# Design review: an antibody Fv against a 5'(3')-deoxyribonucleotidase

The target is a 5'(3')-deoxyribonucleotidase from Sphingobacteriaceae.

Target sequence: MDEVLADTIGKFIALYEKRHNTKITINDFPGQEFHEVLPEAIRHTLREYINEPDFFRDIPVMEGAIPVVQQLHEKYDVYIVSAAMEFKYSMTAKLEWLNEHFPFISWTNIIFCGHKIVDVDIMIDDRVKNFVNFEGRKILFTSPHNLAVCNYQRADSWEEIGKLLL

Starting Fv: VH: EVQLVQSGAEVKKPGSSVKVSCKASGGTSSIRTISWVRQAPGQGLEWMGVIFTYYDLTDYAQKFQGRVTITADESTSTAYMELSSLRSEDTAVYYCARGVSTRLFFPYLYWGQGTLVTVSS VL: NFMLTQPHSVSESPGKTVTISCTRSSGIDDILLNQWYQQRPGSAPTTVIYRVNARPSGVPDRFSGSIDSSSNSASLTISGLKTEDEADYYCQSYDLNDRTAVFGGGTKLTVL

A model of the two together, with the target as the first chain:
Amino acid sequence: MDEVLADTIGKFIALYEKRHNTKITINDFPGQEFHEVLPEAIRHTLREYINEPDFFRDIPVMEGAIPVVQQLHEKYDVYIVSAAMEFKYSMTAKLEWLNEHFPFISWTNIIFCGHKIVDVDIMIDDRVKNFVNFEGRKILFTSPHNLAVCNYQRADSWEEIGKLLL
Amino acid sequence: EVQLVQSGAEVKKPGSSVKVSCKASGGTSSIRTISWVRQAPGQGLEWMGVIFTYYDLTDYAQKFQGRVTITADESTSTAYMELSSLRSEDTAVYYCARGVSTRLFFPYLYWGQGTLVTVSS
Amino acid sequence: NFMLTQPHSVSESPGKTVTISCTRSSGIDDILLNQWYQQRPGSAPTTVIYRVNARPSGVPDRFSGSIDSSSNSASLTISGLKTEDEADYYCQSYDLNDRTAVFGGGTKLTVL
Repeated sequence: MDEVLADTIGKFIALYEKRHNTKITINDFPGQEFHEVLPEAIRHTLREYINEPDFFRDIPVMEGAIPVVQQLHEKYDVYIVSAAMEFKYSMTAKLEWLNEHFPFISWTNIIFCGHKIVDVDIMIDDRVKNFVNFEGRKILFTSPHNLAVCNYQRADSWEEIGKLLL
Repeated sequence: EVQLVQSGAEVKKPGSSVKVSCKASGGTSSIRTISWVRQAPGQGLEWMGVIFTYYDLTDYAQKFQGRVTITADESTSTAYMELSSLRSEDTAVYYCARGVSTRLFFPYLYWGQGTLVTVSS
Repeated sequence: NFMLTQPHSVSESPGKTVTISCTRSSGIDDILLNQWYQQRPGSAPTTVIYRVNARPSGVPDRFSGSIDSSSNSASLTISGLKTEDEADYYCQSYDLNDRTAVFGGGTKLTVL
């Protein structure tokens, strides 16, 4: 969900710069976590923002996600998987966000979890660690924190996902 | 495919301003992220700035800070670049460009045709 | 701030291979965000390589990219040169401290 359907890094940058009237620098060659693209000095502020009740409620939808996911829904059994258990106060906001933008996805197809252990044929994710024990087709969705990863099939946009799967 | 169509050539006097438009059309036309790049005659490409319209964010090259204003109107799918206090060295072709994604650090896969701005007395 | 340095010009015969270098002047080893643009006279730039070695749809496989982290450089290689490849070539990367795009000075490729 985060960094695939929702532009979480972009939301944080915009919100931080508005609140502090300053520009954020971006780290080079970050690790596998999206927070590692941020300077170490402001990473604690990310944790504070993520714990705000409304942070996840209005995150911008990734460009092209709604129409492409709707077409995938017509062709496949689509599940939305989020490691939301890490931030328990975010689950209501994420559910309401999904109901607003993806109303065609049934609540039975929304999985809030800790570890993303799912029995599906295709996984689209931004975090390589979620692929380690997955046996199906893996598509790495491009995010600032995974730009150096080179050993997976990659999609830079939902338009590219559509070309690969539709 | 996405196409970026820019406004026509302009001739301006020193000290005046120019406003160049860039309209996205075709395909999934979006102006959520538009960058501006210029090229003086016989010279290389020079990045001027970017607008992230969804976030109401702009970033400008330091060289143009205070003279350049990049704006967008999502209802018309049109971005604008305004350069003020024009000098003869601002004579250039001005390009708008868009990546495949609305995010930072993506390549400019879609380019406008360019707009020649001539600054002469 | 850093600069991207390219040779001013290169030339080679049709059917041969040419390599154009792009060297980052100093600082952080972040050349992995490297793009290459082709510009024919009187035309807008077009992308031939992005993220080091990826090709957009429609770009022939005789265009390839590489990096050398030890020399902080990227390279564009064009094999099987055709006269239509005669153009200016620009490398581009990002200055993450300033959140700005940086272009190399450009390389004029002549196909003799």

The site is mostly loops, with some helical surface. It mixes acidic residues (Glu3, Asp7, Glu17, Glu63, Asp156) with nonpolar ones (Ile26, Phe29, Pro60, Met62, Leu147) and a few basic ones, including Lys23 and Arg154.

H: and L: mark the binder's heavy and light chains, and target residues have no prefix. Numbering is sequential along each chain. All structures and binding effects here come from a model, and none has been measured.

## Design 1

L:Leu32→Pro with L:Asn97→Ser is predicted to boost binding over the starting Fv. In CDR-L1, the leucine rests against Phe29, whereas the proline meets Leu147 and Ala148. Its compact ring may suit this nonpolar patch and stiffen the loop. L:Ser97 in CDR-L3 stays peripheral, and elsewhere H:Thr28 gains a hydrogen bond to Glu63. This becomes the working design.

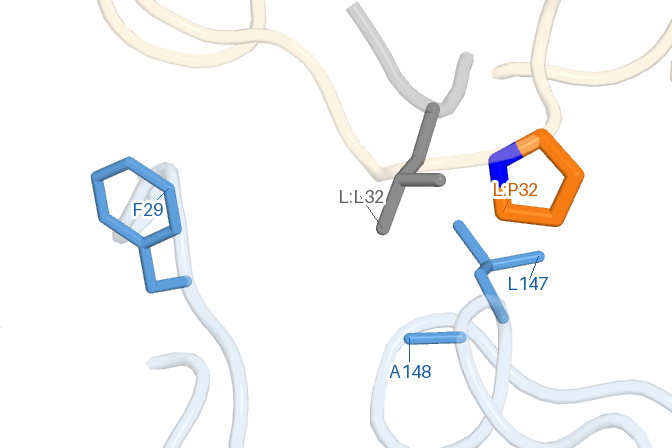
L:Leu32→Pro beside Phe29, Leu147 and Ala148, with the old side chain gray, the new one orange and target residues blue. The close-ups each come from a single predicted structure, whose polar contacts are dashed; only those that persist from model to model count as bonds in the text.

## Design 2

Combining H:Arg32→Ala, H:Thr102→Gln, L:Ile28→Lys and L:Asn53→Asp is computed to be favorable. CDR-H1 gives up the hydrogen bond from H:Arg32 to the Val61 backbone. In CDR-H3, where threonine simply lies against Glu63, H:Gln102 bonds to the backbones of Val61 and Glu63 and contacts Met62. The longer amide plausibly takes over the arginine's role, though no change is isolated. The light-chain changes make little or no contact. All four carry forward.

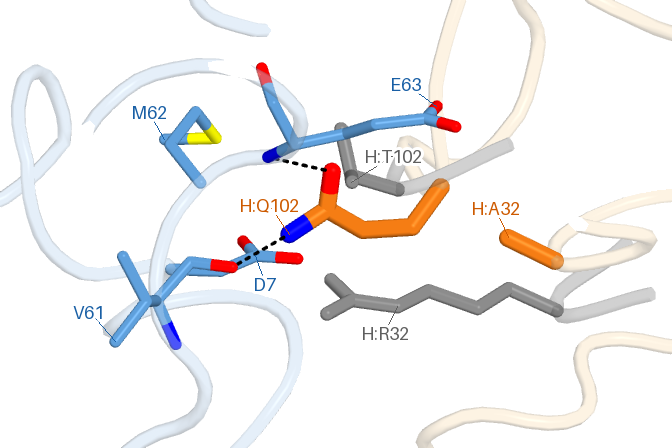
H:Thr102→Gln and H:Arg32→Ala with Asp7, Val61, Met62 and Glu63.

## Design 3

H:Thr28→Ala, H:Leu57→Thr, L:Asp29→Ser and L:Ser97→Gly are together predicted to be very harmful. The model cannot place this variant reliably, so only the old contacts offer clues. Alanine cannot keep the threonine's hydrogen bond to Glu63, and H:Thr57 would offer Ala14 less nonpolar surface. Design 2 remains the working design.

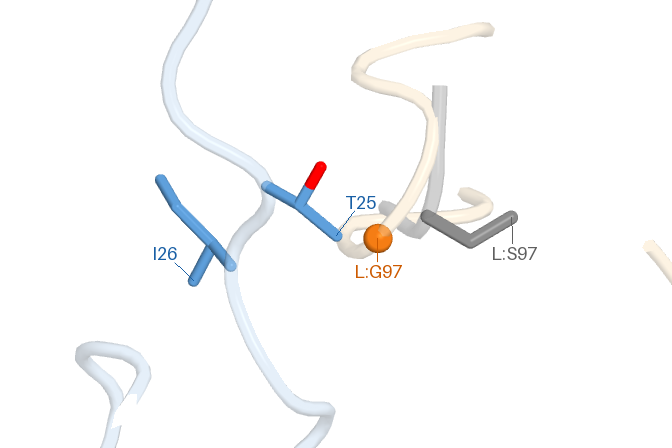
L:Ser97→Gly near Thr25 and Ile26.

## Design 4

Pairing H:Tyr110→Phe with L:Arg99→Gly is predicted to diminish binding sharply, and neither is kept. No dependable complex emerges. H:Tyr110 only grazes Glu159, while L:Arg99 forms a salt bridge with Glu17, so losing the arginine seems the likelier cause.

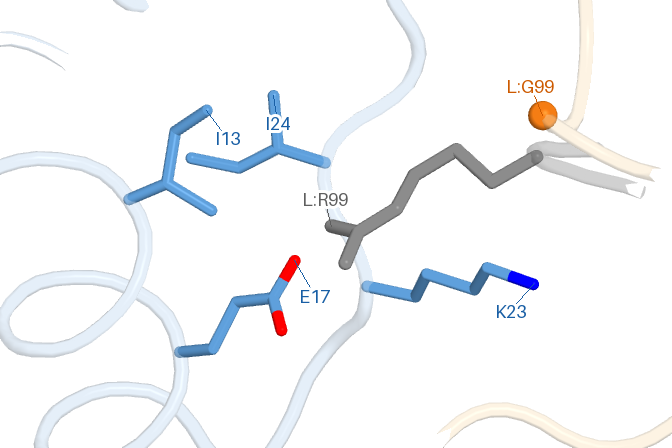
L:Arg99→Gly overlaid on the earlier pose, near Glu17 and Lys23.

## Design 5

The set H:Tyr54→Asn, H:Gln102→His, H:Leu104→Met and H:Tyr110→His is computed to be strongly unfavorable and is dropped. H:Asn54 contacts Pro60, H:Met104 preserves packing against Ile13, and H:His110 loses a marginal contact. H:His102 still meets Met62 but lacks both backbone hydrogen bonds, suggesting that a rigid ring substitutes poorly for the flexible amide.

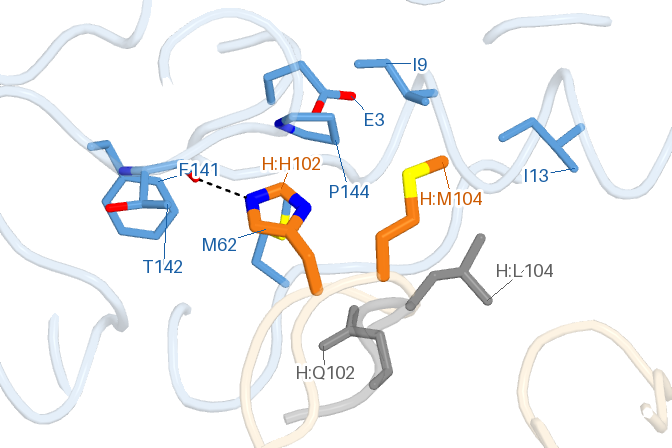
H:Gln102→His and H:Leu104→Met near Met62 and Ile13, with the old binder overlaid on the new pose.

## Design 6

H:Val100→Gly, H:Gln102→Arg, L:Lys28→Glu and L:Pro32→Leu are predicted to diminish binding greatly. The binding geometry is uncertain. Replacing the glutamine's backbone bonds and the proline's contact with Leu147 could both matter, and glycine may loosen CDR-H3. The working design stands.

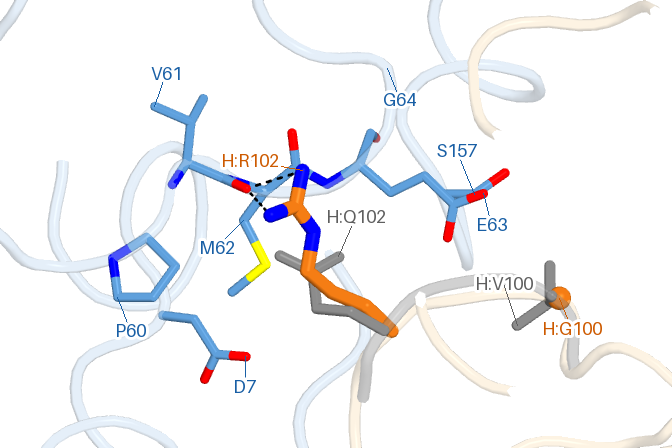
H:Gln102→Arg and H:Val100→Gly near Val61, Met62, Glu63 and Ser157.

## Design 7

Together, H:Thr28→His, H:Val100→Asn, H:Ser101→Met and L:Lys28→Ile are computed to be highly unfavorable. New contacts do form: H:Asn100 hydrogen-bonds to Ser157, and H:Met101 lies against Asp156 and Ser157. However, the H:Thr28 bond to Glu63 disappears, and H:Tyr55 trades packing on Asp7 for Lys11. The losses may outweigh the gains, and the changes are discarded.

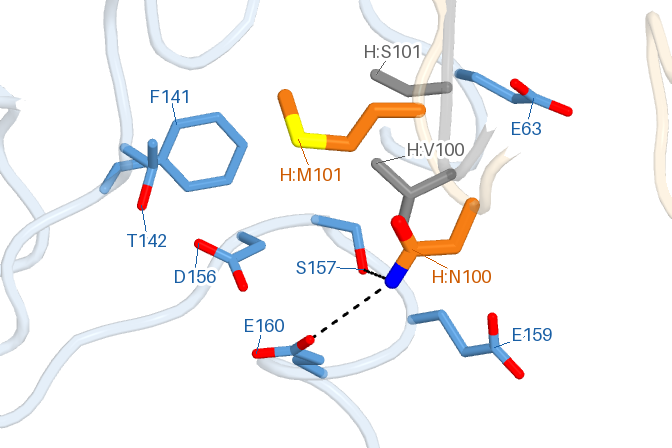
H:Ser101→Met and H:Val100→Asn beside Glu63, Asp156 and Ser157.

## Design 8

H:Ser30→Asn with H:Gln102→Arg is predicted to be severely harmful. There is no trustworthy structure to inspect. Because H:Ser30 only brushes Glu63, suspicion falls on the arginine, which may be too long to reproduce the glutamine's backbone bonds despite the acidic surroundings. Neither change is retained.

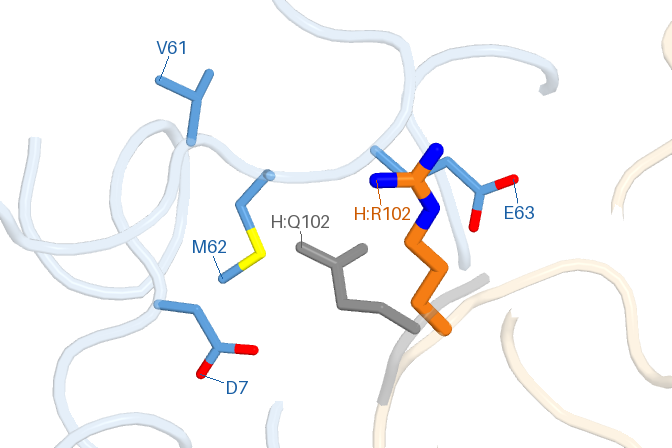
H:Gln102→Arg with Asp7, Val61, Met62 and Glu63.

## Design 9

The CDR-H2 pair H:Tyr54→Leu and H:Tyr55→Asp is computed to be very unfavorable and is set aside. H:Tyr55 normally hydrogen-bonds to Asp7 and covers Gly10, Ala14 and Pro60. Aspartate would remove that ring and bring negative charge near Asp7, a plausible explanation although the new contacts are unresolved.

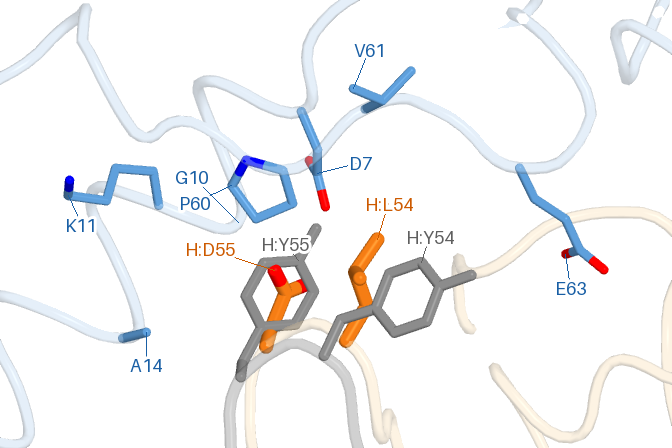
H:Tyr55→Asp and H:Tyr54→Leu near Asp7, Gly10, Ala14 and Pro60.

## Design 10

The CDR-H3 pair H:Val100→Gln and H:Phe106→Ser is predicted to be helpful. Valine hardly reaches the target, whereas H:Gln100 lies against Asp156 and hydrogen-bonds to Glu160. A longer, neutral donor seems suited to this acidic patch. H:Ser106 gives up the ring's contact with Thr142, while H:Tyr55 and H:Gln102 each gain a hydrogen bond to Asp7. Either change might let the loops settle differently, and both enter the working design.

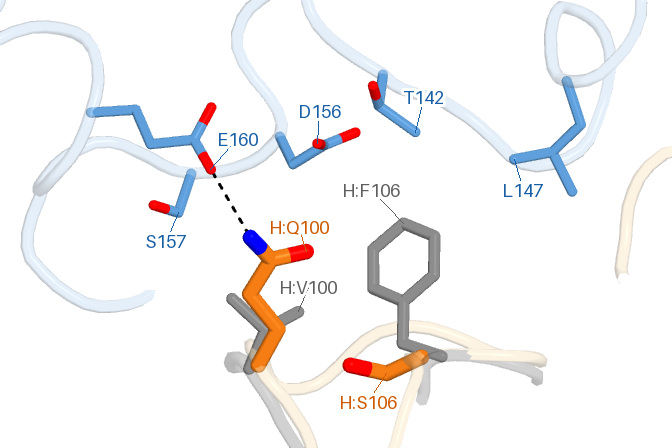
H:Val100→Gln and H:Phe106→Ser with Thr142, Asp156 and Glu160.

## Design 11

L:Leu33→Trp plus L:Arg51→Glu is predicted to diminish binding steeply, and no reliable pose results. In CDR-L2, glutamate could relieve repulsion from Arg154, but it would replace the salt bridge to Asp156 with a like-charge pair. Tryptophan may also crowd the leucine's place against Phe29 and Leu147. Design 10 remains the working design.

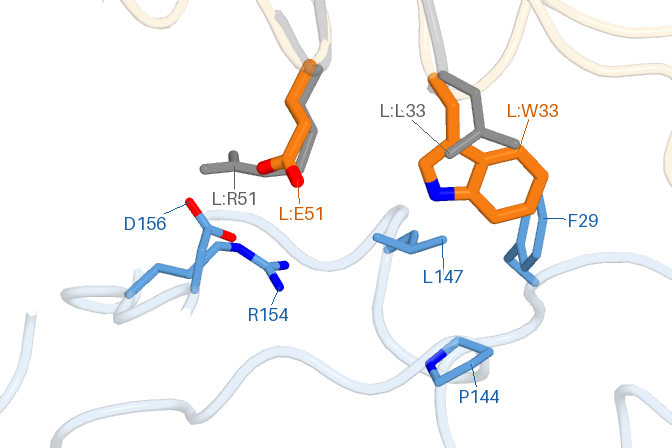
L:Arg51→Glu and L:Leu33→Trp overlaid on the earlier pose, near Phe29, Leu147, Arg154 and Asp156.

## Design 12

Introducing H:Tyr55→Arg, H:Leu57→Lys, H:Ser101→Asp and H:Leu104→Asp is computed to be strongly unfavorable. The variant's placement is unclear. Three new charges replace side chains near nonpolar residues such as Ala14 and Ile13, where shedding water would probably be costly, and H:Asp101 could repel Glu63. None carries forward.

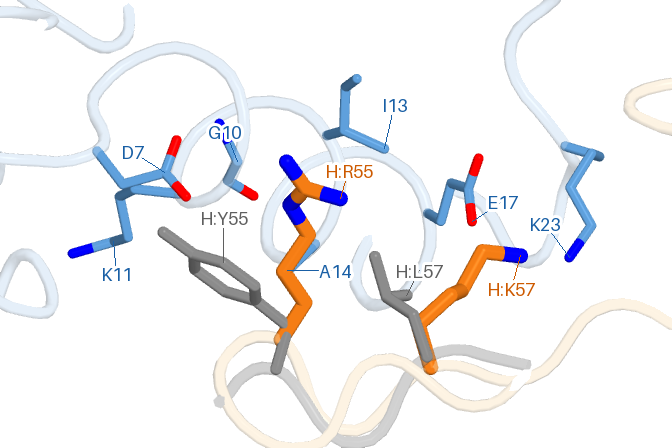
H:Tyr55→Arg and H:Leu57→Lys overlaid on the earlier pose, near Asp7, Lys11 and Ala14.

## Design 13

H:Tyr54→Arg with L:Pro32→Tyr is predicted to be very harmful. The arginine keeps contact with Pro60 and adds a bond to the Val61 backbone. Yet L:Tyr32 retains only Ala148 of the proline's partners, losing Phe29 and Leu147. H:Gln100 also loses its packing on Asp156, and H:Gln102 its hold on Asp7, suggesting a wider disturbance. The working design is unchanged.

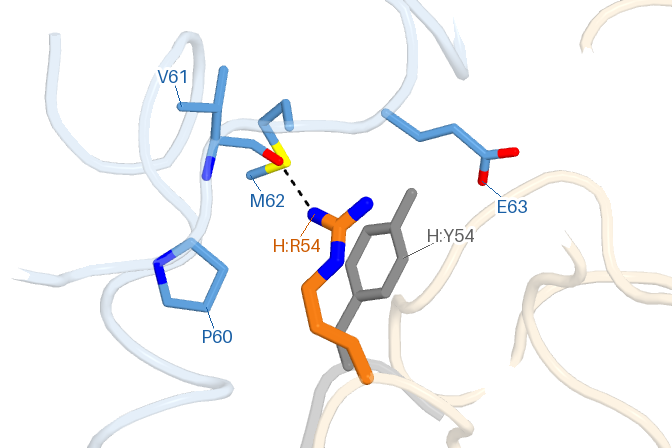
H:Tyr54→Arg beside Pro60, Val61, Met62 and Glu63.

## Design 14

H:Tyr54→Ile, H:Gln100→Arg, H:Gln102→Arg and L:Pro32→Leu are jointly predicted to diminish binding greatly, and are dropped. Without a credible complex, the cause stays open. As in designs 6 and 8, arginine may fit poorly in place of H:Gln102, and here the glutamine that bonds to Glu160 is replaced too.

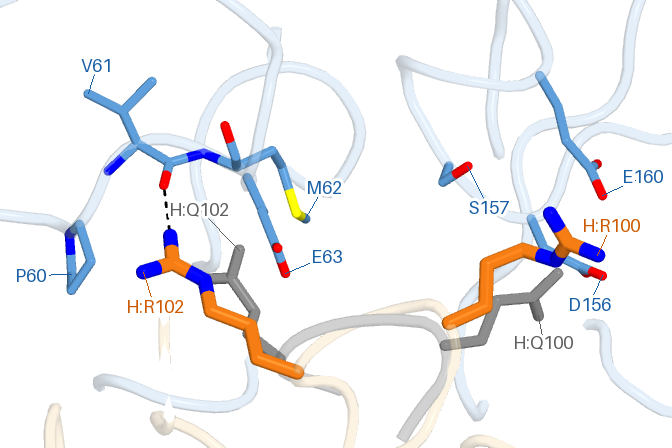
H:Gln102→Arg and H:Gln100→Arg near Val61, Glu63, Asp156 and Glu160.

## Design 15

The combination H:Tyr55→Arg, H:Asp59→Asn, H:Ser101→Asp and L:Arg51→Ser is computed to be highly unfavorable and is not adopted. Its contacts cannot be assigned. Removing the tyrosine ring along with two salt bridges, H:Asp59 to Lys23 and L:Arg51 to Asp156, offers several possible causes.

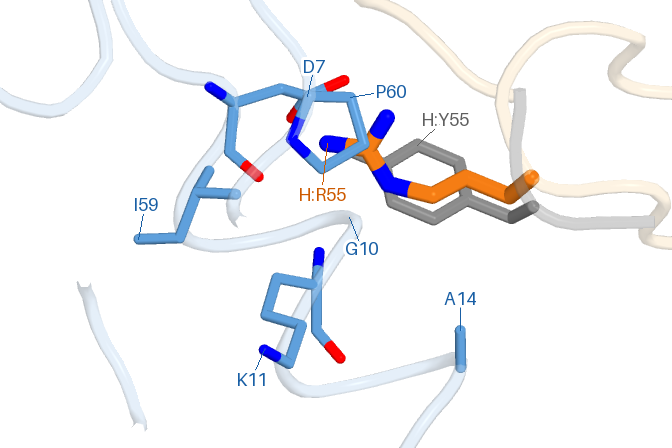
H:Tyr55→Arg overlaid on the earlier pose, near Asp7, Gly10, Ala14 and Pro60.

## Design 16

L:Arg51→Asp with L:Arg99→Asp is predicted to be severely harmful, and the model settles on no clear arrangement. The arginines pair with Asp156 and Glu17, respectively, so reversing their charges probably turns attraction into repulsion. Neither change is kept.

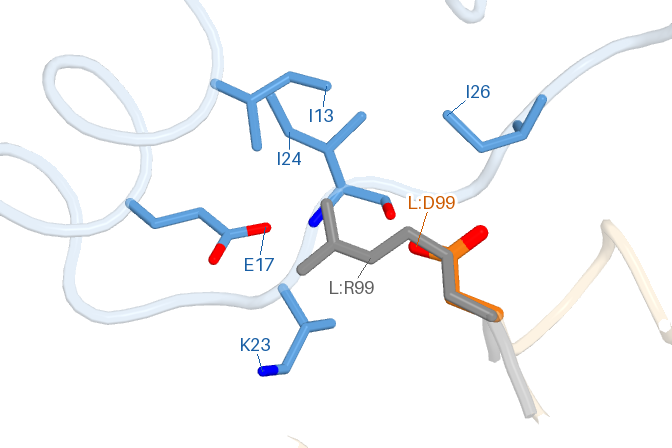
L:Arg99→Asp overlaid on the earlier pose, near Glu17, Lys23 and Ile26.

## Final design

Design 10 is the best overall and is predicted to bind far better than the starting Fv. It carries H:Arg32→Ala, H:Val100→Gln, H:Thr102→Gln, H:Phe106→Ser, L:Ile28→Lys, L:Leu32→Pro, L:Asn53→Asp and L:Asn97→Ser.

Final Fv: VH: EVQLVQSGAEVKKPGSSVKVSCKASGGTSSIATISWVRQAPGQGLEWMGVIFTYYDLTDYAQKFQGRVTITADESTSTAYMELSSLRSEDTAVYYCARGQSQRLFSPYLYWGQGTLVTVSS VL: NFMLTQPHSVSESPGKTVTISCTRSSGKDDIPLNQWYQQRPGSAPTTVIYRVDARPSGVPDRFSGSIDSSSNSASLTISGLKTEDEADYYCQSYDLSDRTAVFGGGTKLTVL

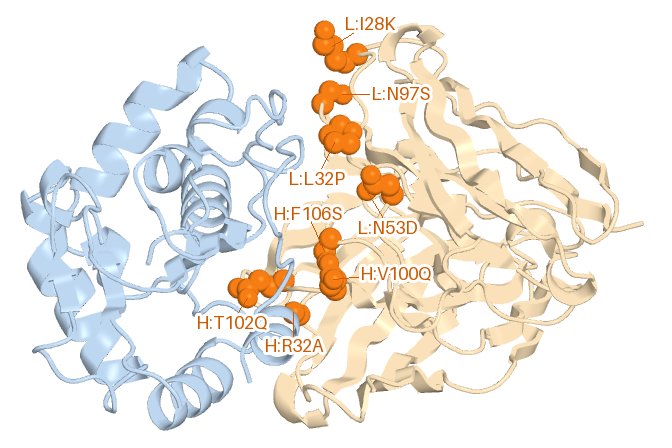
The final complex, with the target pale blue, the binder pale orange and side chains that differ from the start as orange spheres.

## What this target wants

Every design combines changes, so individual preferences are inferred. In CDR-H3, the predictions favor neutral amides: H:Gln102 for Asp7 and the Val61 and Glu63 backbones, and H:Gln100 for Glu160. They also favor aromatic H:Tyr55 and aliphatic H:Leu57 against the helix around Ala14, and modestly sized nonpolar L:Pro32 and L:Leu33 against Phe29 and Leu147.

The favored polar pairings are L:Arg51 with Asp156, L:Arg99 with Glu17, H:Asp59 with Lys23, and H:Thr28 with Glu63. H:Arg98 also forms a salt bridge to Glu63, and H:Arg103 to Glu3 and Asp7, though neither is varied.

The predictions argue against arginine or histidine in place of H:Gln102, charge in place of H:Tyr55, bulky aromatics in place of L:Pro32 or L:Leu33, and removing or reversing the charge of L:Arg51 or L:Arg99.